The starting design is a nanobody that rests its framework face against helices of a DUF4180 domain-containing protein from Chloroflexota, while its CDR1 and CDR3 reach the neighboring charged loops.

Target sequence: MADTLTTIQGVQMLVCAPDGKKLTGESEAVELIGETMYHGVDWILMPVERLDANFFQLKNRLAGHIIQKFVTYRKRLVILGDISSYVEQSSAFKAFVAETNRGTQIWFLKDLTELAARLEHMQQRECQ

Starting nanobody: EVQLVESGGGLVQAGGSLRLSCVASGITKISDLMAWYRQPPGNERDWVATIVGDDIDYADSVKGRFTVSRDNAKNTLYLQMNSLEPEDTATYYCWDYDRRIWGQGTLVTVSS

Predicted structure:
Amino acid sequence: MADTLTTIQGVQMLVCAPDGKKLTGESEAVELIGETMYHGVDWILMPVERLDANFFQLKNRLAGHIIQKFVTYRKRLVILGDISSYVEQSSAFKAFVAETNRGTQIWFLKDLTELAARLEHMQQRECQ
Amino acid sequence: EVQLVESGGGLVQAGGSLRLSCVASGITKISDLMAWYRQPPGNERDWVATIVGDDIDYADSVKGRFTVSRDNAKNTLYLQMNSLEPEDTATYYCWDYDRRIWGQGTLVTVSS
């Protein structure tokens, strides 16, 4: 499967295919960001299958480095899928996810239903 | 009106160097987030490099050979291309993120 441009709740996103190249470091992140700039897209939907286990190990700082590239290049990243096992195994990762989800730029969400709800809430606030 | 104009392209032998310029007019400052792309003949545009503030990132195919810089006083973005290869043959474009505008392009041809 290939990455696709899709509109979800009126927001155009680059939806990464689950079987695509893994996001193993900053180099893969910046290549993906470059692709989104060409298409004029600021949202990226990244399934958890595209991340390896090292992403979820906070002591190696990989998640922070990758996420910082998306923040630096003004991209919004949605990491989609079940991360409960990682959250249960690490209080540091649980806190990291909770703090990251309080913002609007990087979200860890379980499924598309949660994404749709989150986007609707954000849009209601912007329309006030 | 804002325009981006690339220059510095031309014919060069493999192993050679060229320096491209992208000059903005109609504004006093280019965007903090700028990029270079290239379009090989008969192909889609490929990402080359992006600069935001002091951060610069390169495509793997050009890393170590190409260098981006800018001169804010001159509203100019540069691409220094060293160790050029025939596969670097393309029309090179600059991109201003905030304004969502492309330059007109400058052709680089690398002969073997």
């Amino acid at each position: 499967m290939a990455d696709t441009l899709t509109t979800i709740q009126g927001v155009q996103m680059l939806v990464c295919a689950p079987d695509g190249k893994k996001l193993t470091g900053e180099s893969e992140a910046v290549e993906l960001i470059g692709e989104t700039m060409y298409h004029g897209v600021d949202w990226i939907l990244m399934p958890v299958e595209r991340l390896d286990a090292n992403f979820f190990q906070l002591k190696n700082r990989l998640a922070g480095h990758i996420i910082q590239k998306f923040v630096t290049y003004r991209k919004r990243l949605v990491i989609l899928g079940d991360i409960s096992s990682y959250v249960e195994q690490s209080s540091a990762f649980k806190a990291f996810v909770a703090e990251t989800n309080r913002g609007t730029q990087i979200w860890f969400l379980k499924d598309l239903t949660e994404l749709a709800a989150r986007l609707e809430h954000m849009q209601q606030r912007e329309c006030q | 009106e804002v325009q981006l104009v690339e220059s510095g392209g031309g014919l060069v032998q493999a192993g050679g160097s060229l320096r491209l310029s992208c000059v903005a007019s109609g504004i006093t400052k280019i965007s903090d987030l700028m990029a270079w792309y290239r379009q090989p003949p008969g192909n889609e545009r490929d990402w080359v490099a992006t600069i935001v503030g002091d951060d610069i990132d390169y495509a793997d195919s050009v890393k170590g050979r190409f260098t981006v810089s800018r001169d804010n006083a001159k509203n100019t973005l540069y691409l220094q291309m060293n160790s050029l290869e025939p596969e670097d043959t393309a029309t090179y474009y600059c991109w201003d993120y905030d304004r969502r505008i492309w330059g007109q392009g400058t052709l680089v041809t690398v002969s073997s």

Every structure and binding outcome here comes from computational prediction, not measurement. Residues are numbered sequentially along each chain, without an antibody numbering scheme.

The nanobody's framework residues Tyr37, Arg45 and Trp102 gather around target Tyr38, and its Trp47 covers target Val30, Glu31 and Gly34. Binder Leu33 and Thr50 lie against target Met37 and Tyr73. Around this largely nonpolar center, the binder forms salt bridges to target Asp42, Lys69 and Arg74. Each mutant is made from the best design so far, the incumbent, and judged against it.

The first mutant, D55E, lengthens a CDR2 aspartate that only grazes target Thr72 and Tyr73. It is a better predicted binder and becomes the incumbent. Glu55 rests against target Thr72 and forms a salt bridge with Lys69, probably because the extra methylene brings both within reach.

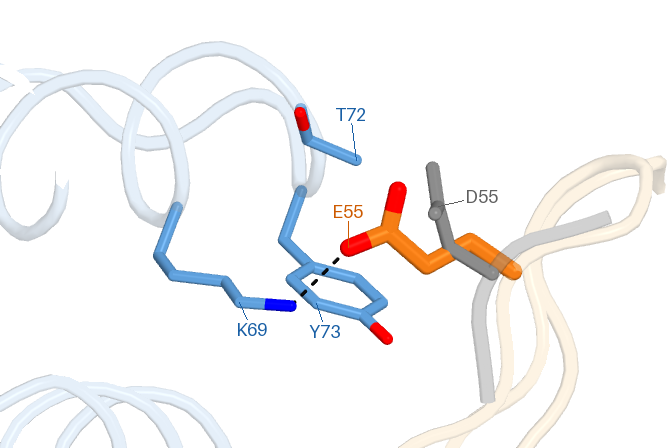
D55E beside target Lys69, Thr72 and Tyr73, with the old side chain in gray, the new one in orange and target residues in blue. Dashes in these pictures mark polar contacts in a single prediction; the text counts only contacts that most of the models share.

D32E applies the same lengthening in CDR1, where Asp32 forms a salt bridge with target Arg74. The calculation strongly disfavors it, and no reliable binding pose emerges. Since the charge is conserved, the difficulty may lie in side-chain geometry or the shape of the loop.

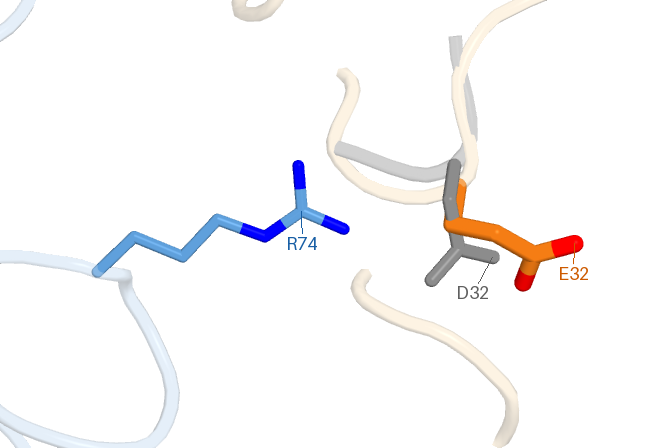
D32E shown with target Arg74.

D57G removes a CDR2 side chain that lies against target Val30 and Tyr73, hydrogen-bonds to that tyrosine and pairs with target Lys69. The mutant is a far poorer predicted binder and cannot be placed with confidence. Glycine supplies none of these side-chain interactions and may also loosen the backbone.

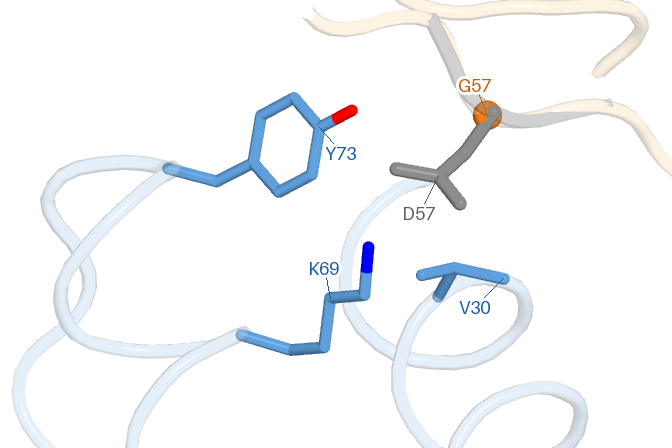
D57G overlaid on the incumbent's pose, with target Val30, Lys69 and Tyr73.

With D32Y, an aromatic ring replaces the CDR1 carboxylate that pairs with target Arg74. This change is heavily disfavored by the calculation, leaving the complex ill defined. Lost charge is a tempting explanation, but glutamate also fares badly here, so a poor fit within the loop is at least as plausible.

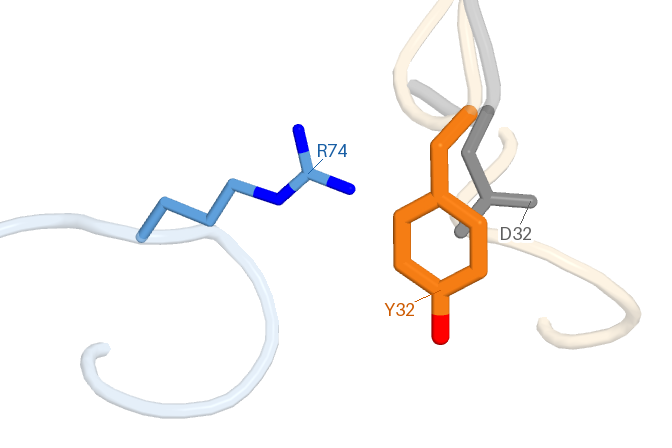
D32Y superimposed on the incumbent's pose, next to target Arg74.

D57F puts a nonpolar ring where the binder's aspartate meets target Val30, Lys69 and Tyr73. The result is a much poorer predicted binder with no dependable pose. Phenylalanine might suit the valine and tyrosine, but it apparently cannot make up for the salt bridge and hydrogen bond.

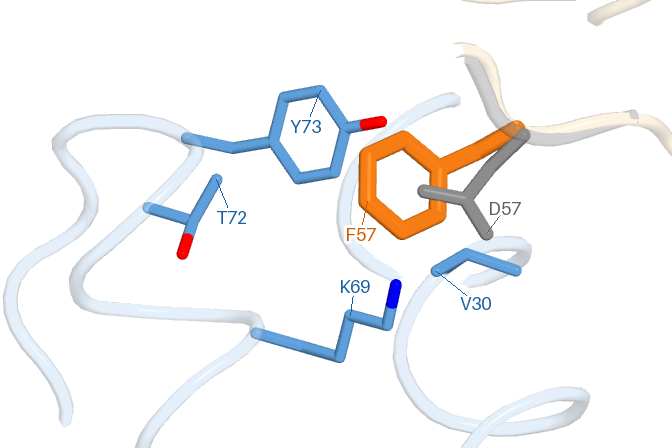
D57F laid onto the incumbent's pose, among target Val30, Lys69, Thr72 and Tyr73.

In CDR3, D98S exchanges another salt-bridge partner of target Arg74 for a small, neutral side chain. The calculation disfavors it by a wide margin and finds no convincing arrangement of the complex. A hydroxyl is probably a weak substitute for negative charge beside this basic target loop.

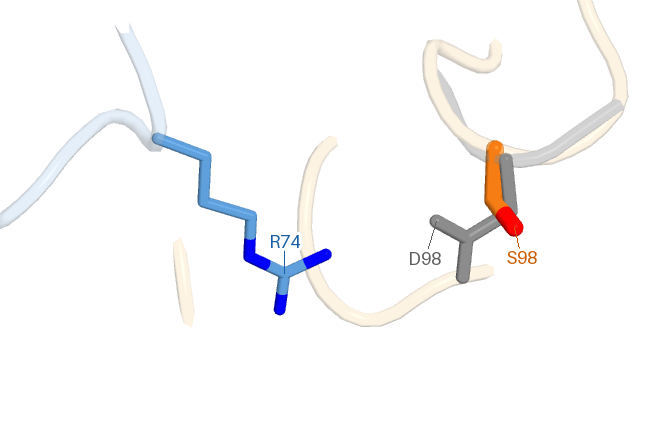
D98S overlaid on the incumbent's pose, with target Arg74.

D57W brings the largest aromatic side chain to the position that engages target Val30, Lys69 and Tyr73. It is a far poorer predicted binder, and its placement is uncertain. The indole can donate a hydrogen bond, but it cannot form a salt bridge with lysine and may crowd the site.

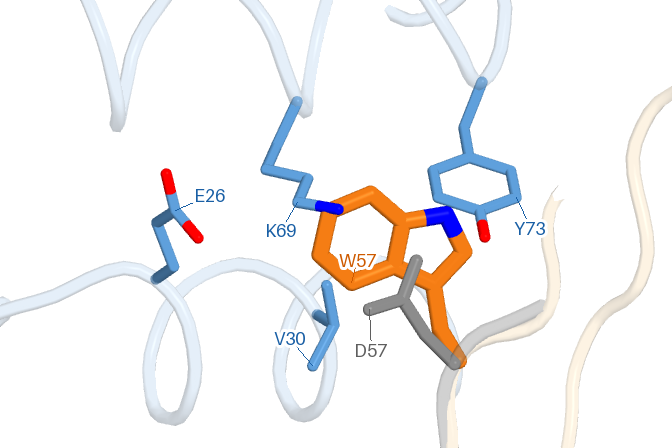
D57W set on the incumbent's pose, with target Glu26, Val30, Lys69 and Tyr73.

A59D adds a carboxylate at a CDR2 alanine that just brushes target Glu31. The change is strongly disfavored by the calculation, and no trustworthy pose results. Repulsion is a likely cause, because the binder's Asp60 already lies near that glutamate in the starting design.

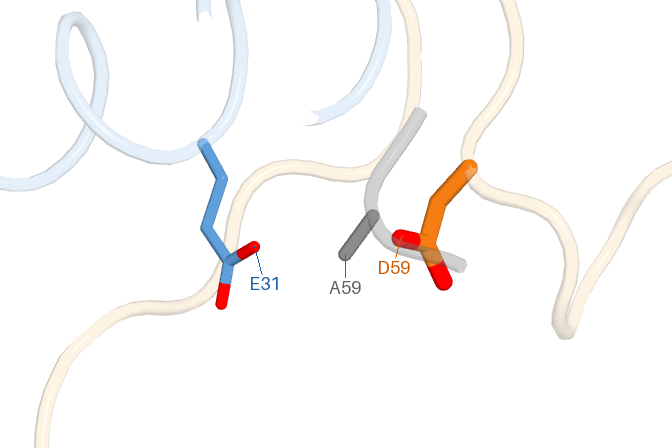
A59D shown with target Glu31.

R100D reverses the charge of a CDR3 arginine that pairs with target Asp42 and hydrogen-bonds to the backbone of target Gly40. This makes a much poorer predicted binder, without a well-defined complex. Aspartate cannot donate that hydrogen bond and presumably turns the attraction to Asp42 into repulsion.

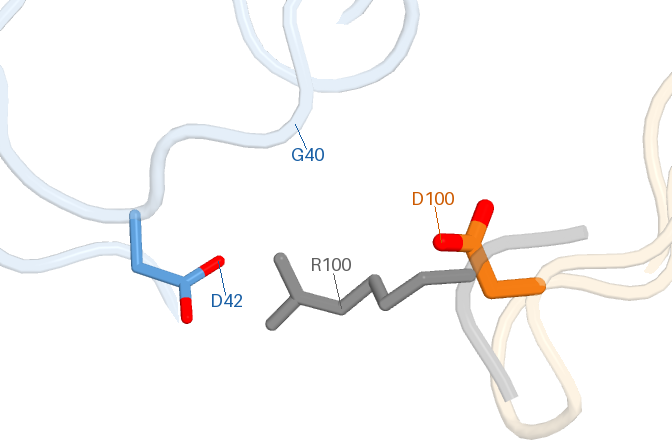
R100D beside target Gly40 and Asp42.

R100F offers an uncharged ring in place of the same arginine and its bonds to target Gly40 and Asp42. The calculation sharply disfavors the mutant and cannot settle on a pose. Avoiding repulsion thus seems insufficient, and the loop appears to need the arginine's polar interactions.

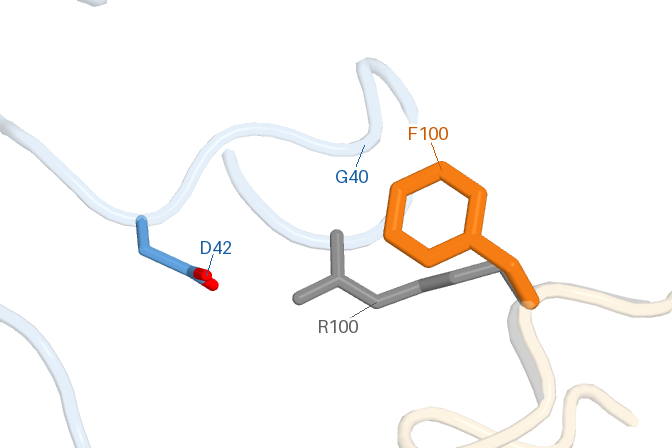
R100F superimposed on the incumbent's pose, with target Gly40 and Asp42.

A35R enlarges a CDR1 alanine that makes only glancing contact with target Met37. It is a far poorer predicted binder, for which no credible pose is found. A long, charged side chain is probably hard to accommodate in the nonpolar center, where it would shed water without an obvious acidic partner.

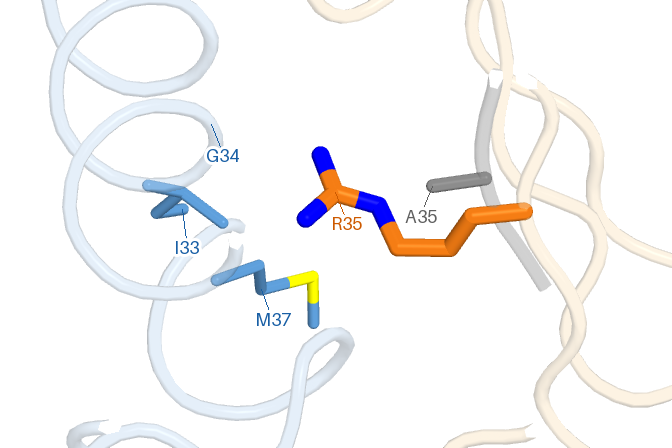
A35R with target Ile33, Gly34 and Met37.

Y97D replaces a CDR3 tyrosine that hydrogen-bonds to target Asp42 and leans against both Asp42 and Arg74. The calculation favors this mutant, and D55E+Y97D becomes the incumbent. Asp97 forms a salt bridge with target Lys75 and touches Met37, although it also sits near the like-charged Asp42. Elsewhere, binder Arg100 settles against target Gly40, while binder Leu33 loses contact with target Arg74. The new ion pair and packing appear to outweigh the repulsion and the lost contacts.

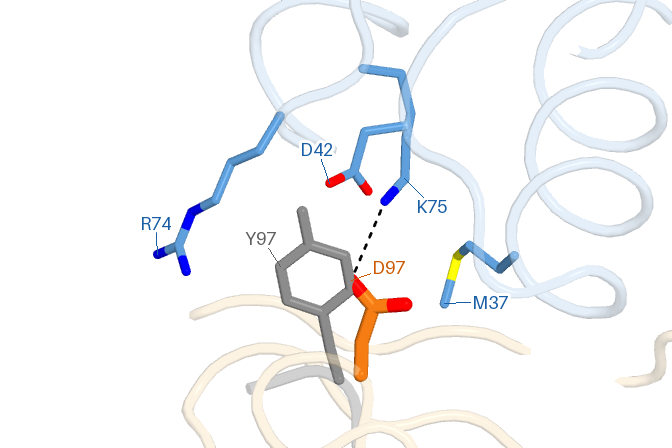
Y97D among target Met37, Asp42, Arg74 and Lys75.

R100V substitutes a short, branched side chain for the arginine that now rests on target Gly40, bonds to its backbone and pairs with Asp42. The mutant is a much poorer predicted binder. The nanobody adopts a different pose, in which Val100 has no lasting contact with the target. Together with the aspartate and phenylalanine results, this suggests that Arg100 helps fix the binder's orientation.

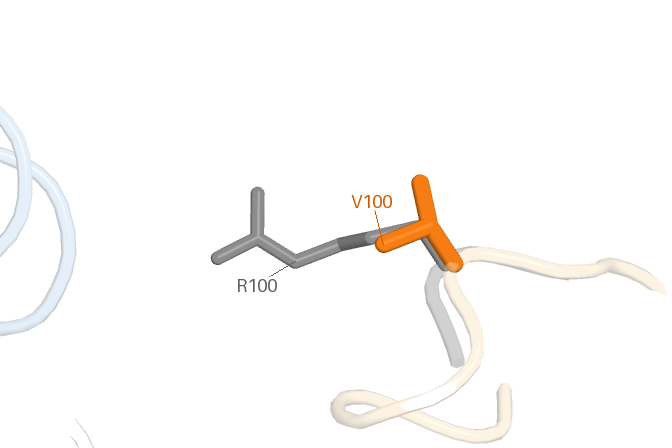
R100V with the earlier binder laid onto the mutant's pose and no target residue near enough to draw.

D57Y places a phenol at the aspartate that contacts target Val30, pairs with Lys69 and holds Tyr73 through packing and both side-chain and backbone hydrogen bonds. It is heavily disfavored by the calculation, with no reliable pose. A hydroxyl does not rescue an aromatic ring here, and the simplest reading of all the changes at this position is that the compact carboxylate matters.

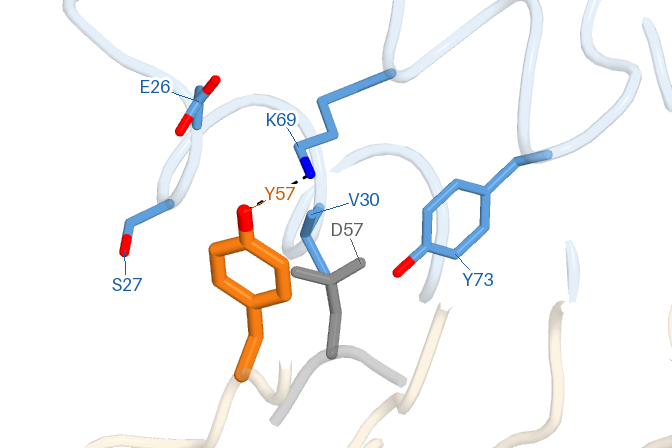
D57Y with target Glu26, Ser27, Val30, Lys69 and Tyr73.

A35W installs an indole at the alanine that lightly touches target Met37. The outcome is a poorer predicted binder, even though Trp35 spreads across target Val30, Ile33, Gly34, Met37 and Tyr73, and binder Tyr37 and Trp102 gain contact with Met37. In exchange, binder Leu33 leaves Met37, and target Tyr38 loses both its backbone hydrogen bond from binder Tyr37 and its contact with binder Arg45. Binder Asp60 also comes near the like-charged target Glu28. The ring seems to win its contacts by displacing more useful ones.

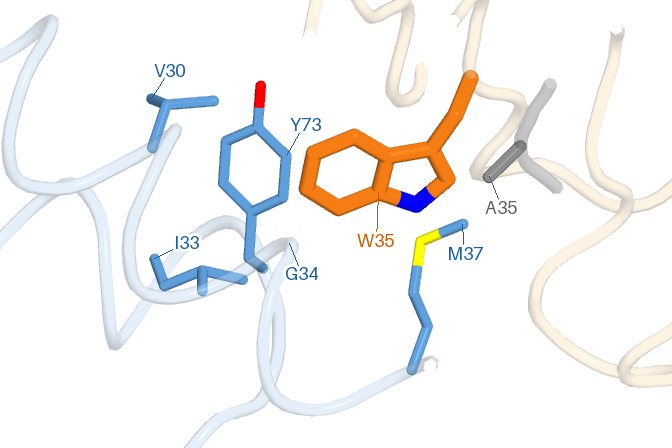
A35W with target Val30, Ile33, Gly34, Met37 and Tyr73.

K29F changes a CDR1 lysine that has no persistent contact with the target. The mutant is favored by the calculation, making D55E+Y97D+K29F the incumbent. Phe29 has no persistent contact either, so the interface does not explain the gain, though an effect on loop shape or overall charge is possible.

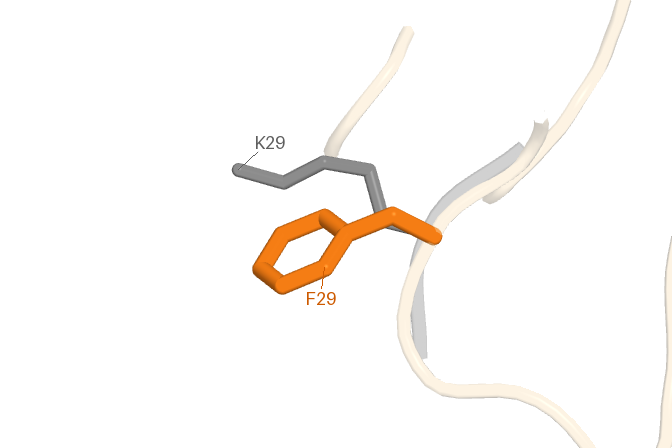
K29F, with no target residue close enough to be drawn.

D32R reverses the charge of the CDR1 aspartate paired with target Arg74. Predicted binding is essentially unchanged, and the incumbent stays. Arg32 makes no consistent target contact, which suggests that the salt bridge is dispensable in this design. The contacts do not explain why arginine is tolerated when glutamate and tyrosine are not, although those mutants lack Y97D and K29F.

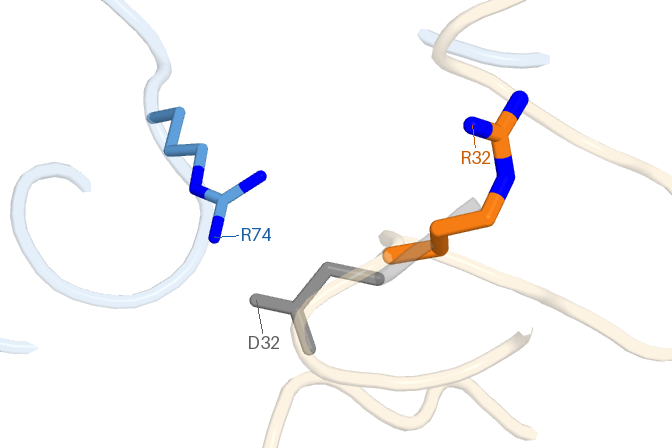
D32R shown with target Arg74.

The best design overall is K29F+D55E+Y97D, a far better predicted binder than the starting nanobody, with a confidently modelled interface.

Final sequence: EVQLVESGGGLVQAGGSLRLSCVASGITFISDLMAWYRQPPGNERDWVATIVGDEIDYADSVKGRFTVSRDNAKNTLYLQMNSLEPEDTATYYCWDDDRRIWGQGTLVTVSS

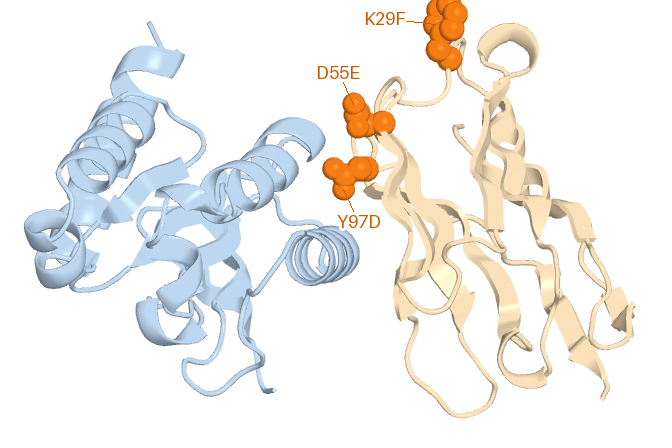
The whole final complex, with the target in pale blue, the binder in pale orange and the side chains that differ from the start as orange spheres.

Against this target, the predictions favor a closely fitted nonpolar center bordered by well-placed charges. Binder Leu33, Thr50 and Val52 cover the patch around target Met37 and Tyr73, while binder Tyr37, Arg45, Trp47 and Trp102 follow the target helix from Val30 to Tyr38. These positions are never varied, so their roles are inferred from contacts alone. The clearest preferences are for the binder's Asp57, a short acid facing target Lys69 and Tyr73, and its Arg100, a long cationic hydrogen-bond donor facing target Gly40 and Asp42.

The calculation also favors binder Asp97 beside target Lys75, Phe29 for reasons unresolved, and Glu55, which keeps its contact with target Thr72 in the final model but not its salt bridge. Binder Asp32 and Asp98 are prudent to retain, although the former can give way to arginine in the final design and the latter no longer pairs with target Arg74 there. The predictions weigh against glycine or aromatic rings at binder position 57, acidic or nonpolar residues at 100, bulky side chains at 35 and an added acid at 59, next to target Glu31.